What shapes nanobody binding to a PadR family regulator

A glutamate just past two consecutive prolines is the landmark of this site on the target, a PadR family transcriptional regulator from Actinomycetes. It belongs to an acidic stretch of helix, with the proline-bearing loop and neighbouring helices completing the surface.

Target sequence: MQFLILGLLLHGPLSAYELRKRFTAGISLFYAASLGGIQRALGVLEAQGRVTKEASAGPGRPKHLYAVTESGRAAWHDWMLSPITESDAEQIGLAKVYLLGSMPPEDRAEVVSLLRRRTAADLERLTALRAEIDATPIPERSRDVARFRRATLDYGIRAHELMVRWLDELESA

Starting binder, a 115-residue nanobody (VHH): QLQLVESGGGLVQAGGSMRLSCAASRNVDGYSMGWHRQAPGKQRELVAKIYGTYIRYADSVKGRFTISRDNTKNTVYLQMNSLKVEDTAVYYCAAWDFSPPEYYWGQGTQVTVSS

The predicted pose of the binder on its target:
């Protein structure tokens, strides 16, 4: 969440409420966020010196705007160009693609290459797991349970195949 | 409006060294700074970039070229060692603004490496 917030702040200061609106507008399709979760992440980022709190200028209701610092922008940039180490590579991969337009064009291919490499490695592991499961005898009384558990693995394989093709299309665009 | 001015280009013999400088008209701490080059009949390509502690080189220049910056002078440098004829190009200083996401370019400086 923290790096996604840093990326959203690149385009100017936002309040926690405005950040929540950005998440609701499209990011929530792959990354759920509550206002409380955003506020906690902003607190951590402020303690790290990656954002600063600003009061809004001018008339009307005062609100806290958060601005990315140079340290925060650098941390976001390094994160974009890092391999994914998290277990849910799809969520993190989609977050990086969502922010990819803020990267220089010559760096976008490297980000996509890192995502493709991780996705392909995960697909290889899932395919190997399928082969192991398909080679394992299933007791009669366990066939229905095994069938639907096997179906979730099939979904995972299909999803990773889709993501590899989608990443290849992004490189071609 | 950010302006970038390259200097230090010229003619050099193969195996020689040259240092390019890029002076920025204002503070560039928030920019990803870099050098790109364009040889005749080729597309412009990244040579080196620097942003914070992140540094990247094109494979063709790794070990021979070094990018650095002096934030107190708003200046970015490219030290080019062991120059080859293939390094002949116009070298452009570039600054990437993350907001709005766009490049600022210098006018370029010619580097010519003779055999």

Numbering runs sequentially along each chain and follows no antibody scheme. All structures and outcomes here are computed predictions, plausible but untested by experiment. Each step changes the incumbent, meaning the best design so far, and is compared with it.

Step 1. Against the target, the Pro101→Tyr variant is predicted to perform far worse than the starting design. The proline, in CDR3, rests against target His11, and with tyrosine the model finds no reliable binding arrangement. The larger ring may not fit, or the loop may need proline's rigidity. Pro101 stays.

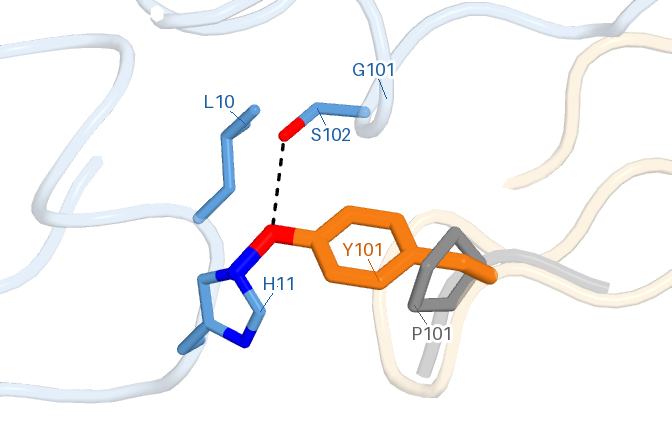
Pro101→Tyr beside target Leu10, His11, Gly101 and Ser102, with the old side chain gray, the new one orange and target residues blue. Only one of the repeated predictions is pictured each time, with dashes for its possible hydrogen bonds; the text follows the consensus of the predictions, so the two can differ.

Step 2. The Tyr54→Leu variant shows greatly reduced predicted binding and is dropped. This CDR2 tyrosine lies against target His77 and Leu81, and leucine leaves the nanobody's placement uncertain. Hydrophobic character alone is apparently not enough here.

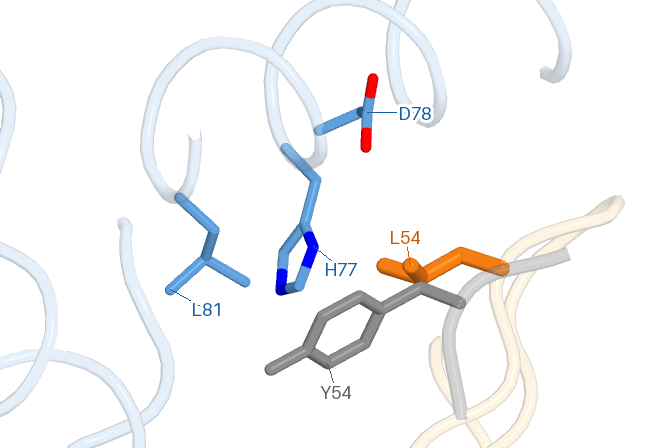
Tyr54→Leu beside target His77, Asp78 and Leu81.

Step 3. Engineered into the incumbent, Asp29→Ile/Gly30→Ser tightens modelled binding substantially, and both CDR1 changes are kept. Asp29 sits near target Glu70, a like charge, whereas isoleucine is neutral and only grazes it. Position 30 skims target Glu70 and Arg73 before and after, and binder Lys49 gains a salt bridge to target Glu106. Relief of repulsion is a plausible cause, though the serine may contribute.

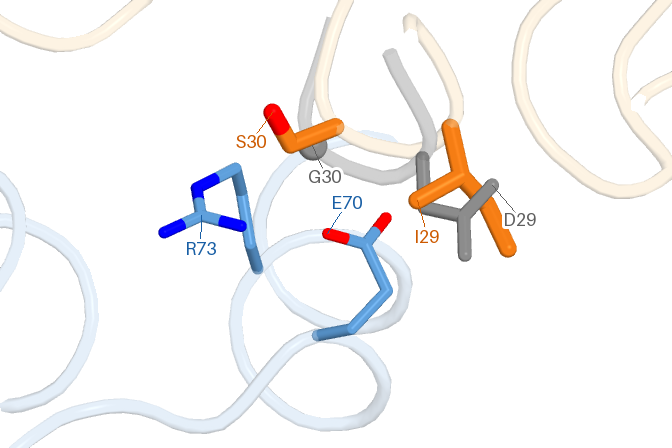
Asp29→Ile/Gly30→Ser beside target Glu70 and Arg73.

Step 4. Tyr54→His/Phe98→Ala is predicted to perform far worse than the incumbent and is discarded. Alanine removes the CDR3 ring that lies against target Arg73, Trp76 and His77, while histidine shrinks the ring beside His77 and Leu81. No convincing complex emerges, and either change could be responsible.

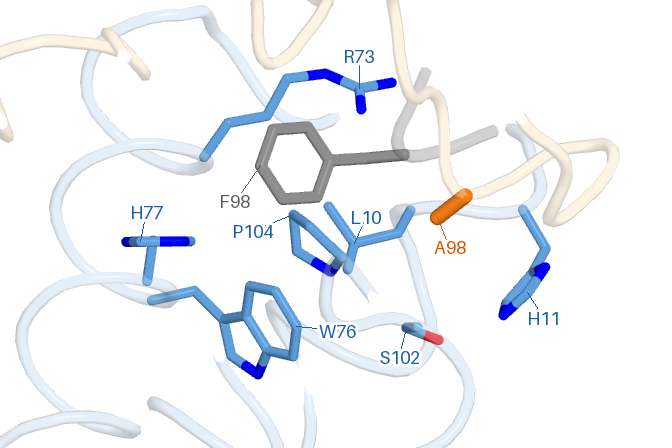
Phe98→Ala with target residues including Arg73, Trp76 and His77.

Step 5. Trp96→Ala/Phe98→Leu shows sharply reduced binding in the model, so both aromatics stay. Trp96 in CDR3 covers target Ser102 through Pro105 and hydrogen-bonds to the Ser102 backbone. Without it and the Phe98 ring, the nanobody has no well-defined position, probably because too much contact surface is gone.

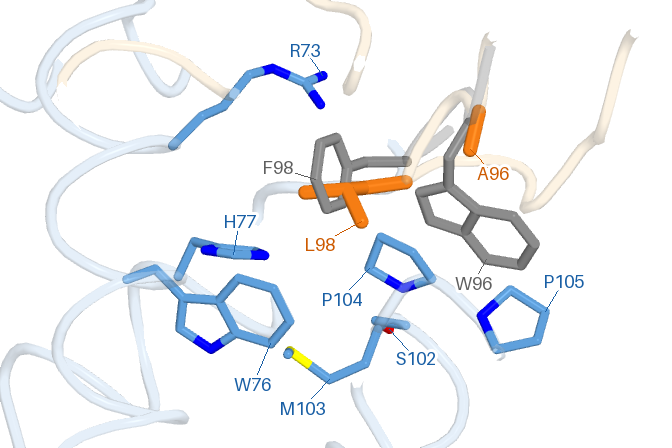
Trp96→Ala/Phe98→Leu beside target Arg73, Trp76, His77 and Ser102 through Pro105.

Step 6. Built into the incumbent, Tyr54→Arg/Tyr103→Asn loosens predicted binding and is not kept. Arginine exchanges packing against target His77 and Leu81 for a salt bridge to Asp78. In CDR3, asparagine loses the hydrogen bond to target Glu106 and merely brushes Pro105. Gains elsewhere, including a salt bridge from binder Arg56 to target Glu110, seem insufficient to replace the tyrosines.

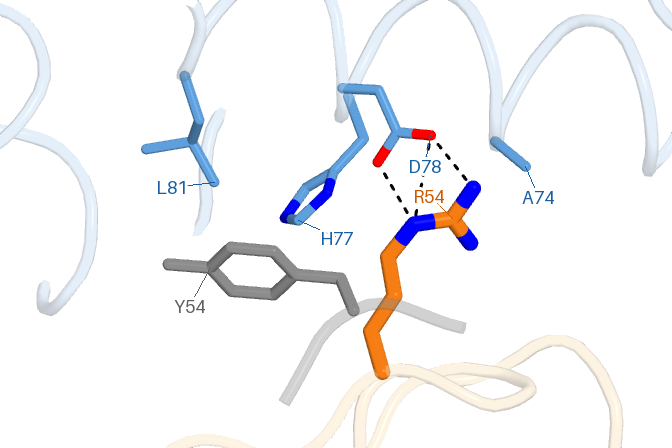
Tyr54→Arg beside target Ala74, His77, Asp78 and Leu81.

Step 7. Arg56→Lys/Tyr103→Arg is predicted to perform better than the incumbent and replaces it. The CDR2 lysine retains the hydrogen bond to the target's Glu106 backbone and the salt bridge to Asp107, and also pairs with Glu110. Arg103 makes a salt bridge to target Glu106 in place of a hydrogen bond, while binder Lys49 moves from that glutamate to target His77. Both new side chains suit an acidic surface, so neither can take sole credit.

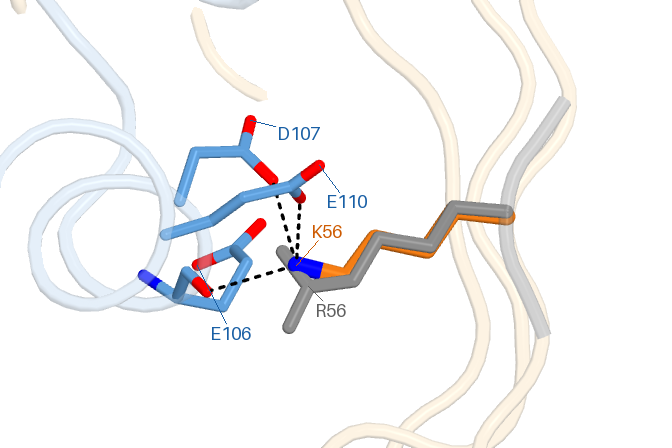
Arg56→Lys beside target Glu106, Asp107 and Glu110.

Step 8. Ser30→Gly/Arg103→Tyr shows reduced computed binding, and the incumbent stands. Tyrosine swaps the salt bridge to target Glu106 for a hydrogen bond and packing, and binder Phe98 loses contact with target Pro104. Position 30 remains peripheral, so any cost of glycine might come from a more flexible CDR1.

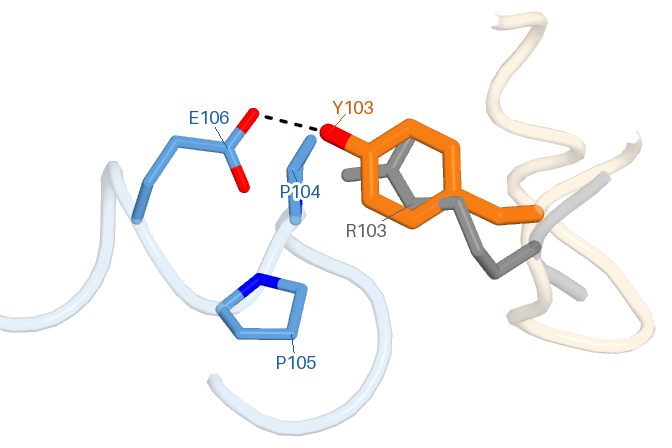
Arg103→Tyr beside target Pro104, Pro105 and Glu106.

Step 9. Introducing Ser30→Asn/Ser99→Asp loosens predicted binding severely, and neither change is kept. Ser99 in CDR3 hydrogen-bonds to target Arg73 and the Leu10 backbone, while aspartate only leans against Leu10 and His11. Asn30 makes as little contact as serine, but binder Tyr51 loses its hydrogen bonds to target Glu70 and Ala74. The lost polar contacts may explain the drop.

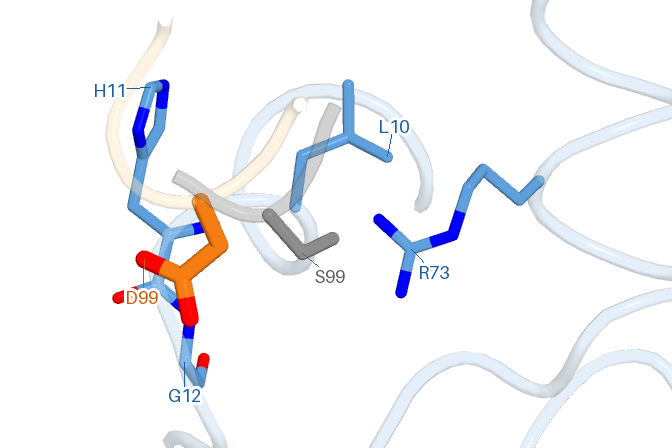
Ser99→Asp beside target Leu10, His11, Gly12 and Arg73.

Step 10. Ser32→Ile/Pro100→Leu performs better in the model and becomes the incumbent. In CDR1, isoleucine settles against target Pro104, which serine hardly reaches. In CDR3, position 100 shifts its faint contact from target Leu10 to His11. Binder Lys49 regains its salt bridge to target Glu106, and the Ser99 backbone bonds to target His11. Added nonpolar packing is a reasonable explanation, as is a reshaped CDR3.

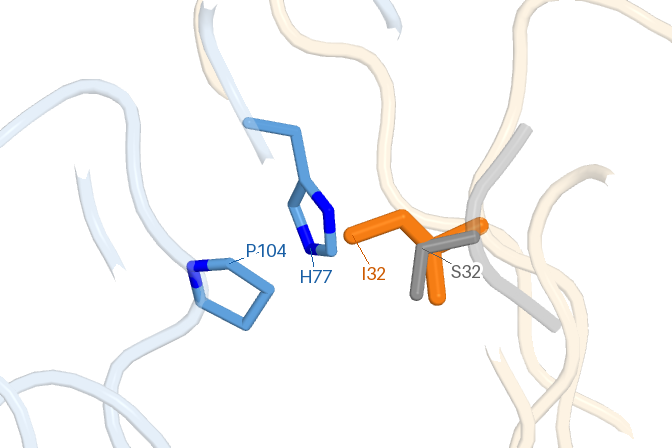
Ser32→Ile beside target His77 and Pro104.

Step 11. The Trp96→Tyr variant shows reduced predicted binding, so tryptophan stays. Tyrosine keeps the hydrogen bond to the target's Ser102 backbone and bonds to that of Met103 too, but no longer reaches Pro105. Binder Phe98 and Pro101 also lose some packing. The broad indole surface appears to be worth more than extra hydrogen bonding.

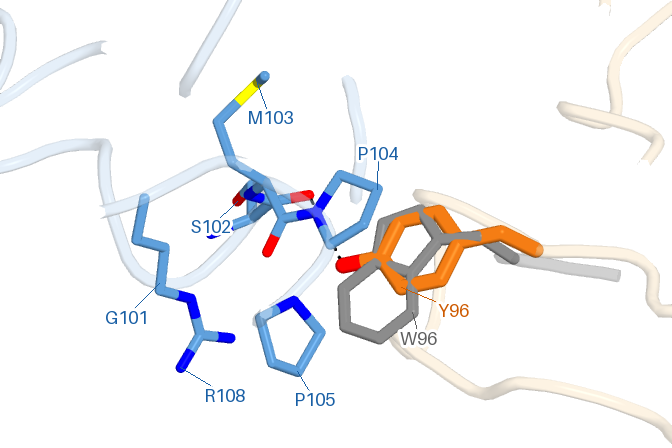
Trp96→Tyr beside target Gly101 through Pro105 and Arg108.

Step 12. Engineered into the incumbent, Ile32→Thr/Tyr51→Ile greatly loosens modelled binding and is dropped. Tyr51 in CDR2 lies along target Glu70, Arg73, Ala74 and His77, hydrogen-bonding to Glu70 and the Ala74 backbone. Isoleucine has neither ring nor hydroxyl, and threonine offers target Pro104 less nonpolar surface. Either loss could explain why the variant cannot be placed reliably.

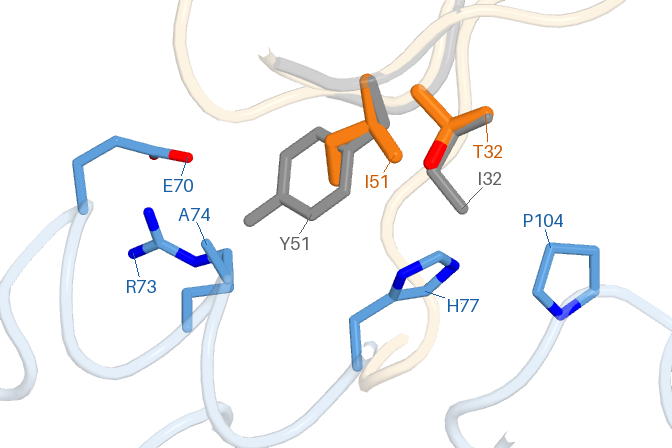
Ile32→Thr/Tyr51→Ile laid onto the earlier design's pose, beside target Glu70, Arg73, Ala74, His77 and Pro104.

Step 13. Ser30→Asp/Tyr51→Glu is expected to perform far worse than the incumbent and is discarded. The pair removes the tyrosine ring and puts acidic groups at positions near target Glu70. Repulsion is plausible, though there is no trustworthy complex to show it.

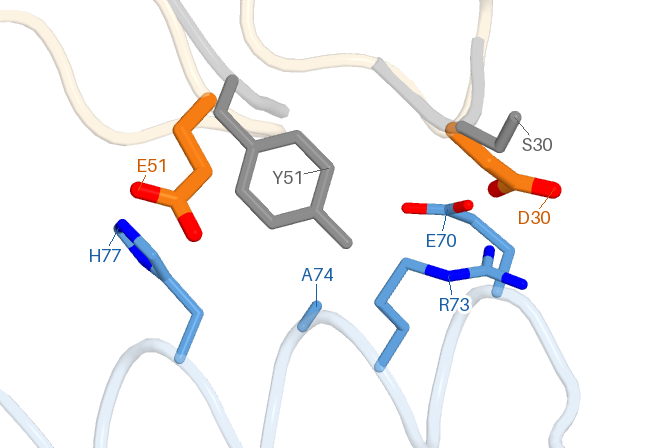
Ser30→Asp/Tyr51→Glu laid onto the earlier design's pose, beside target Glu70, Arg73, Ala74 and His77.

Step 14. Lys56→Gly/Leu100→Val shows much weaker predicted binding and is not kept. Glycine cannot reproduce the salt bridges to target Asp107 and Glu110, and the docking becomes uncertain. Since Leu100 only skims target His11, losing lysine is the likelier cause, but it is not tested alone.

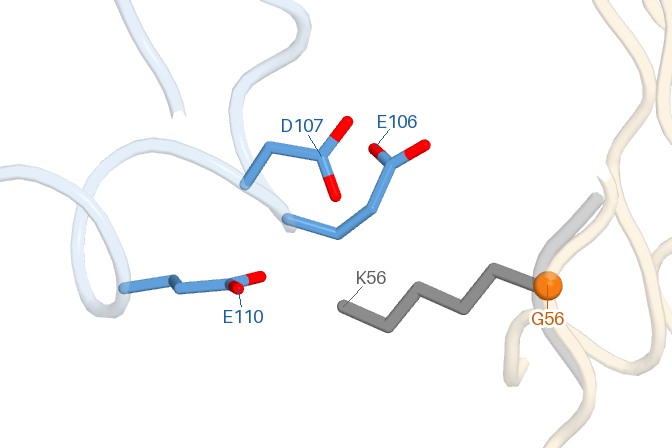
Lys56→Gly laid onto the earlier design's pose, beside target Glu106, Asp107 and Glu110.

Step 15. On its own, Tyr51→Thr loosens computed binding drastically, so tyrosine stays. No dependable binding mode remains. Threonine has a hydroxyl, but is presumably too short to reach the same hydrogen-bond partners or cover the target helix from Glu70 to His77.

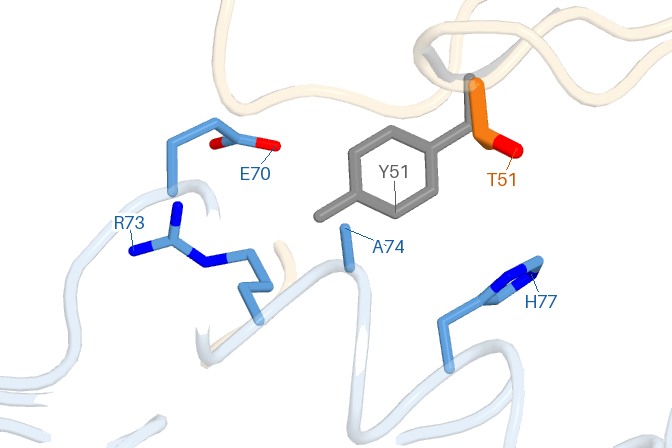
Tyr51→Thr laid onto the earlier design's pose, beside target Glu70, Arg73, Ala74 and His77.

Step 16. Ile32→His/Tyr54→Phe is predicted to perform far worse than the incumbent and is dropped. Histidine puts a polar ring where isoleucine meets target Pro104, and phenylalanine removes the hydroxyl from the ring beside target His77 and Leu81. The model settles on no clear complex, and the two effects cannot be separated.

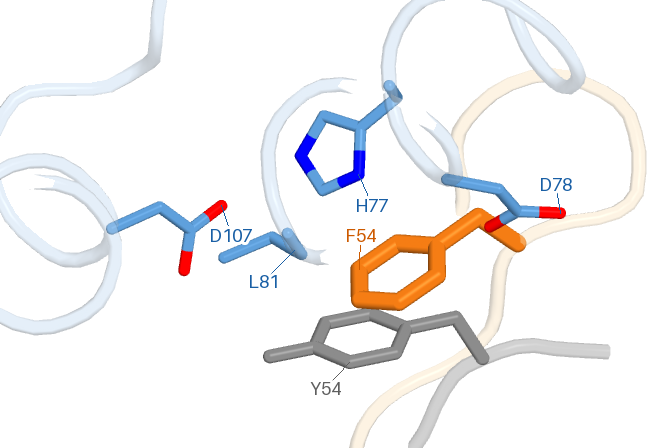
Tyr54→Phe beside target His77, Asp78, Leu81 and Asp107.

Step 17. The Arg103→Tyr variant shows improved predicted binding and becomes the incumbent. Tyrosine replaces the salt bridge to target Glu106 with a hydrogen bond and packs against both Pro104 and Glu106. Binder framework residue Leu46 also regains contact with that glutamate. Packing seems to outweigh charge here, so the loss in step 8 may reflect Gly30 or the absence of Ile32 and Leu100.

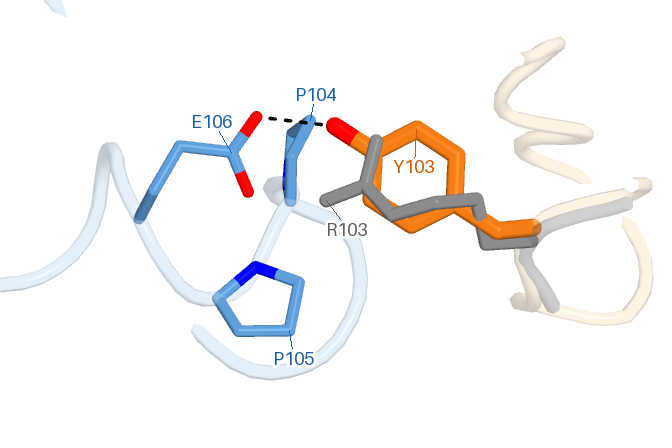
Arg103→Tyr beside target Pro104, Pro105 and Glu106.

Step 18. Engineered into the incumbent, Ser30→Pro roughly preserves predicted binding, and serine is retained. Both residues only graze target Glu70 and Arg73. Binder Ile29 gains packing against Glu70 without evident benefit.

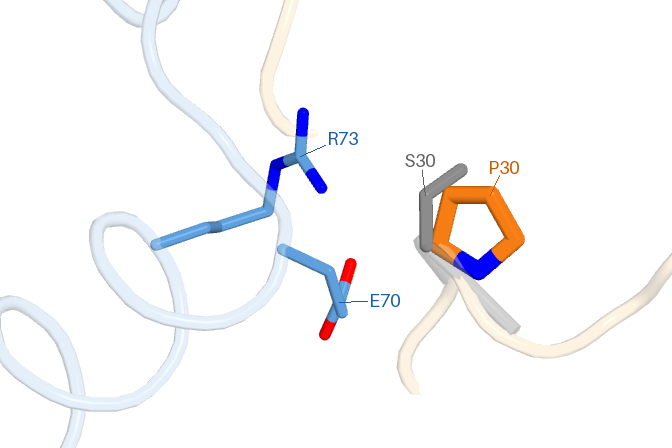
Ser30→Pro beside target Glu70 and Arg73.

The best design overall comes from step 17 and is predicted to bind far better than the start, with a confidently modelled interface. It carries Asp29→Ile/Gly30→Ser/Ser32→Ile/Arg56→Lys/Pro100→Leu, with position 103 back at its original tyrosine.

Final sequence: QLQLVESGGGLVQAGGSMRLSCAASRNVISYIMGWHRQAPGKQRELVAKIYGTYIKYADSVKGRFTISRDNTKNTVYLQMNSLKVEDTAVYYCAAWDFSLPEYYWGQGTQVTVSS

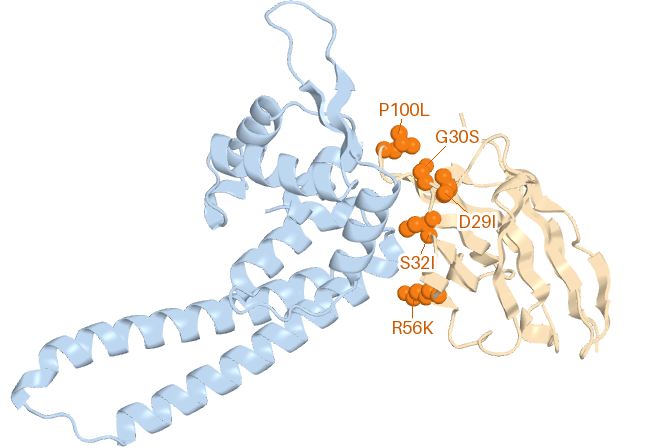
The whole final complex, with the target pale blue, the binder pale orange and side chains that differ from the start as orange spheres.

For this target, the predictions favor an aromatic core on the binder. Tyr51, Tyr54 and Phe98 cover the target helix around His77, while Trp96 spans target Ser102 through Pro105. Single changes support Tyr51, Tyr54 and Trp96, as well as Pro101 against target His11. The case for Phe98 rests on paired changes.

Around that core, the model favors positive charge at binder positions 49 and 56, facing the target's Glu106, Asp107 and Glu110 patch. At 103, tyrosine's packing and hydrogen bond are preferred to arginine in the final background. Paired changes also point to nonpolar side chains at 29 and 32 and a small polar one at 99, while position 30 accepts serine or proline.

The predictions argue against shrinking the core aromatics, removing the charge at 56, or placing acidic residues at 99 or near target Glu70. A new salt bridge or hydrogen bond deserves caution here when it comes at the expense of packing.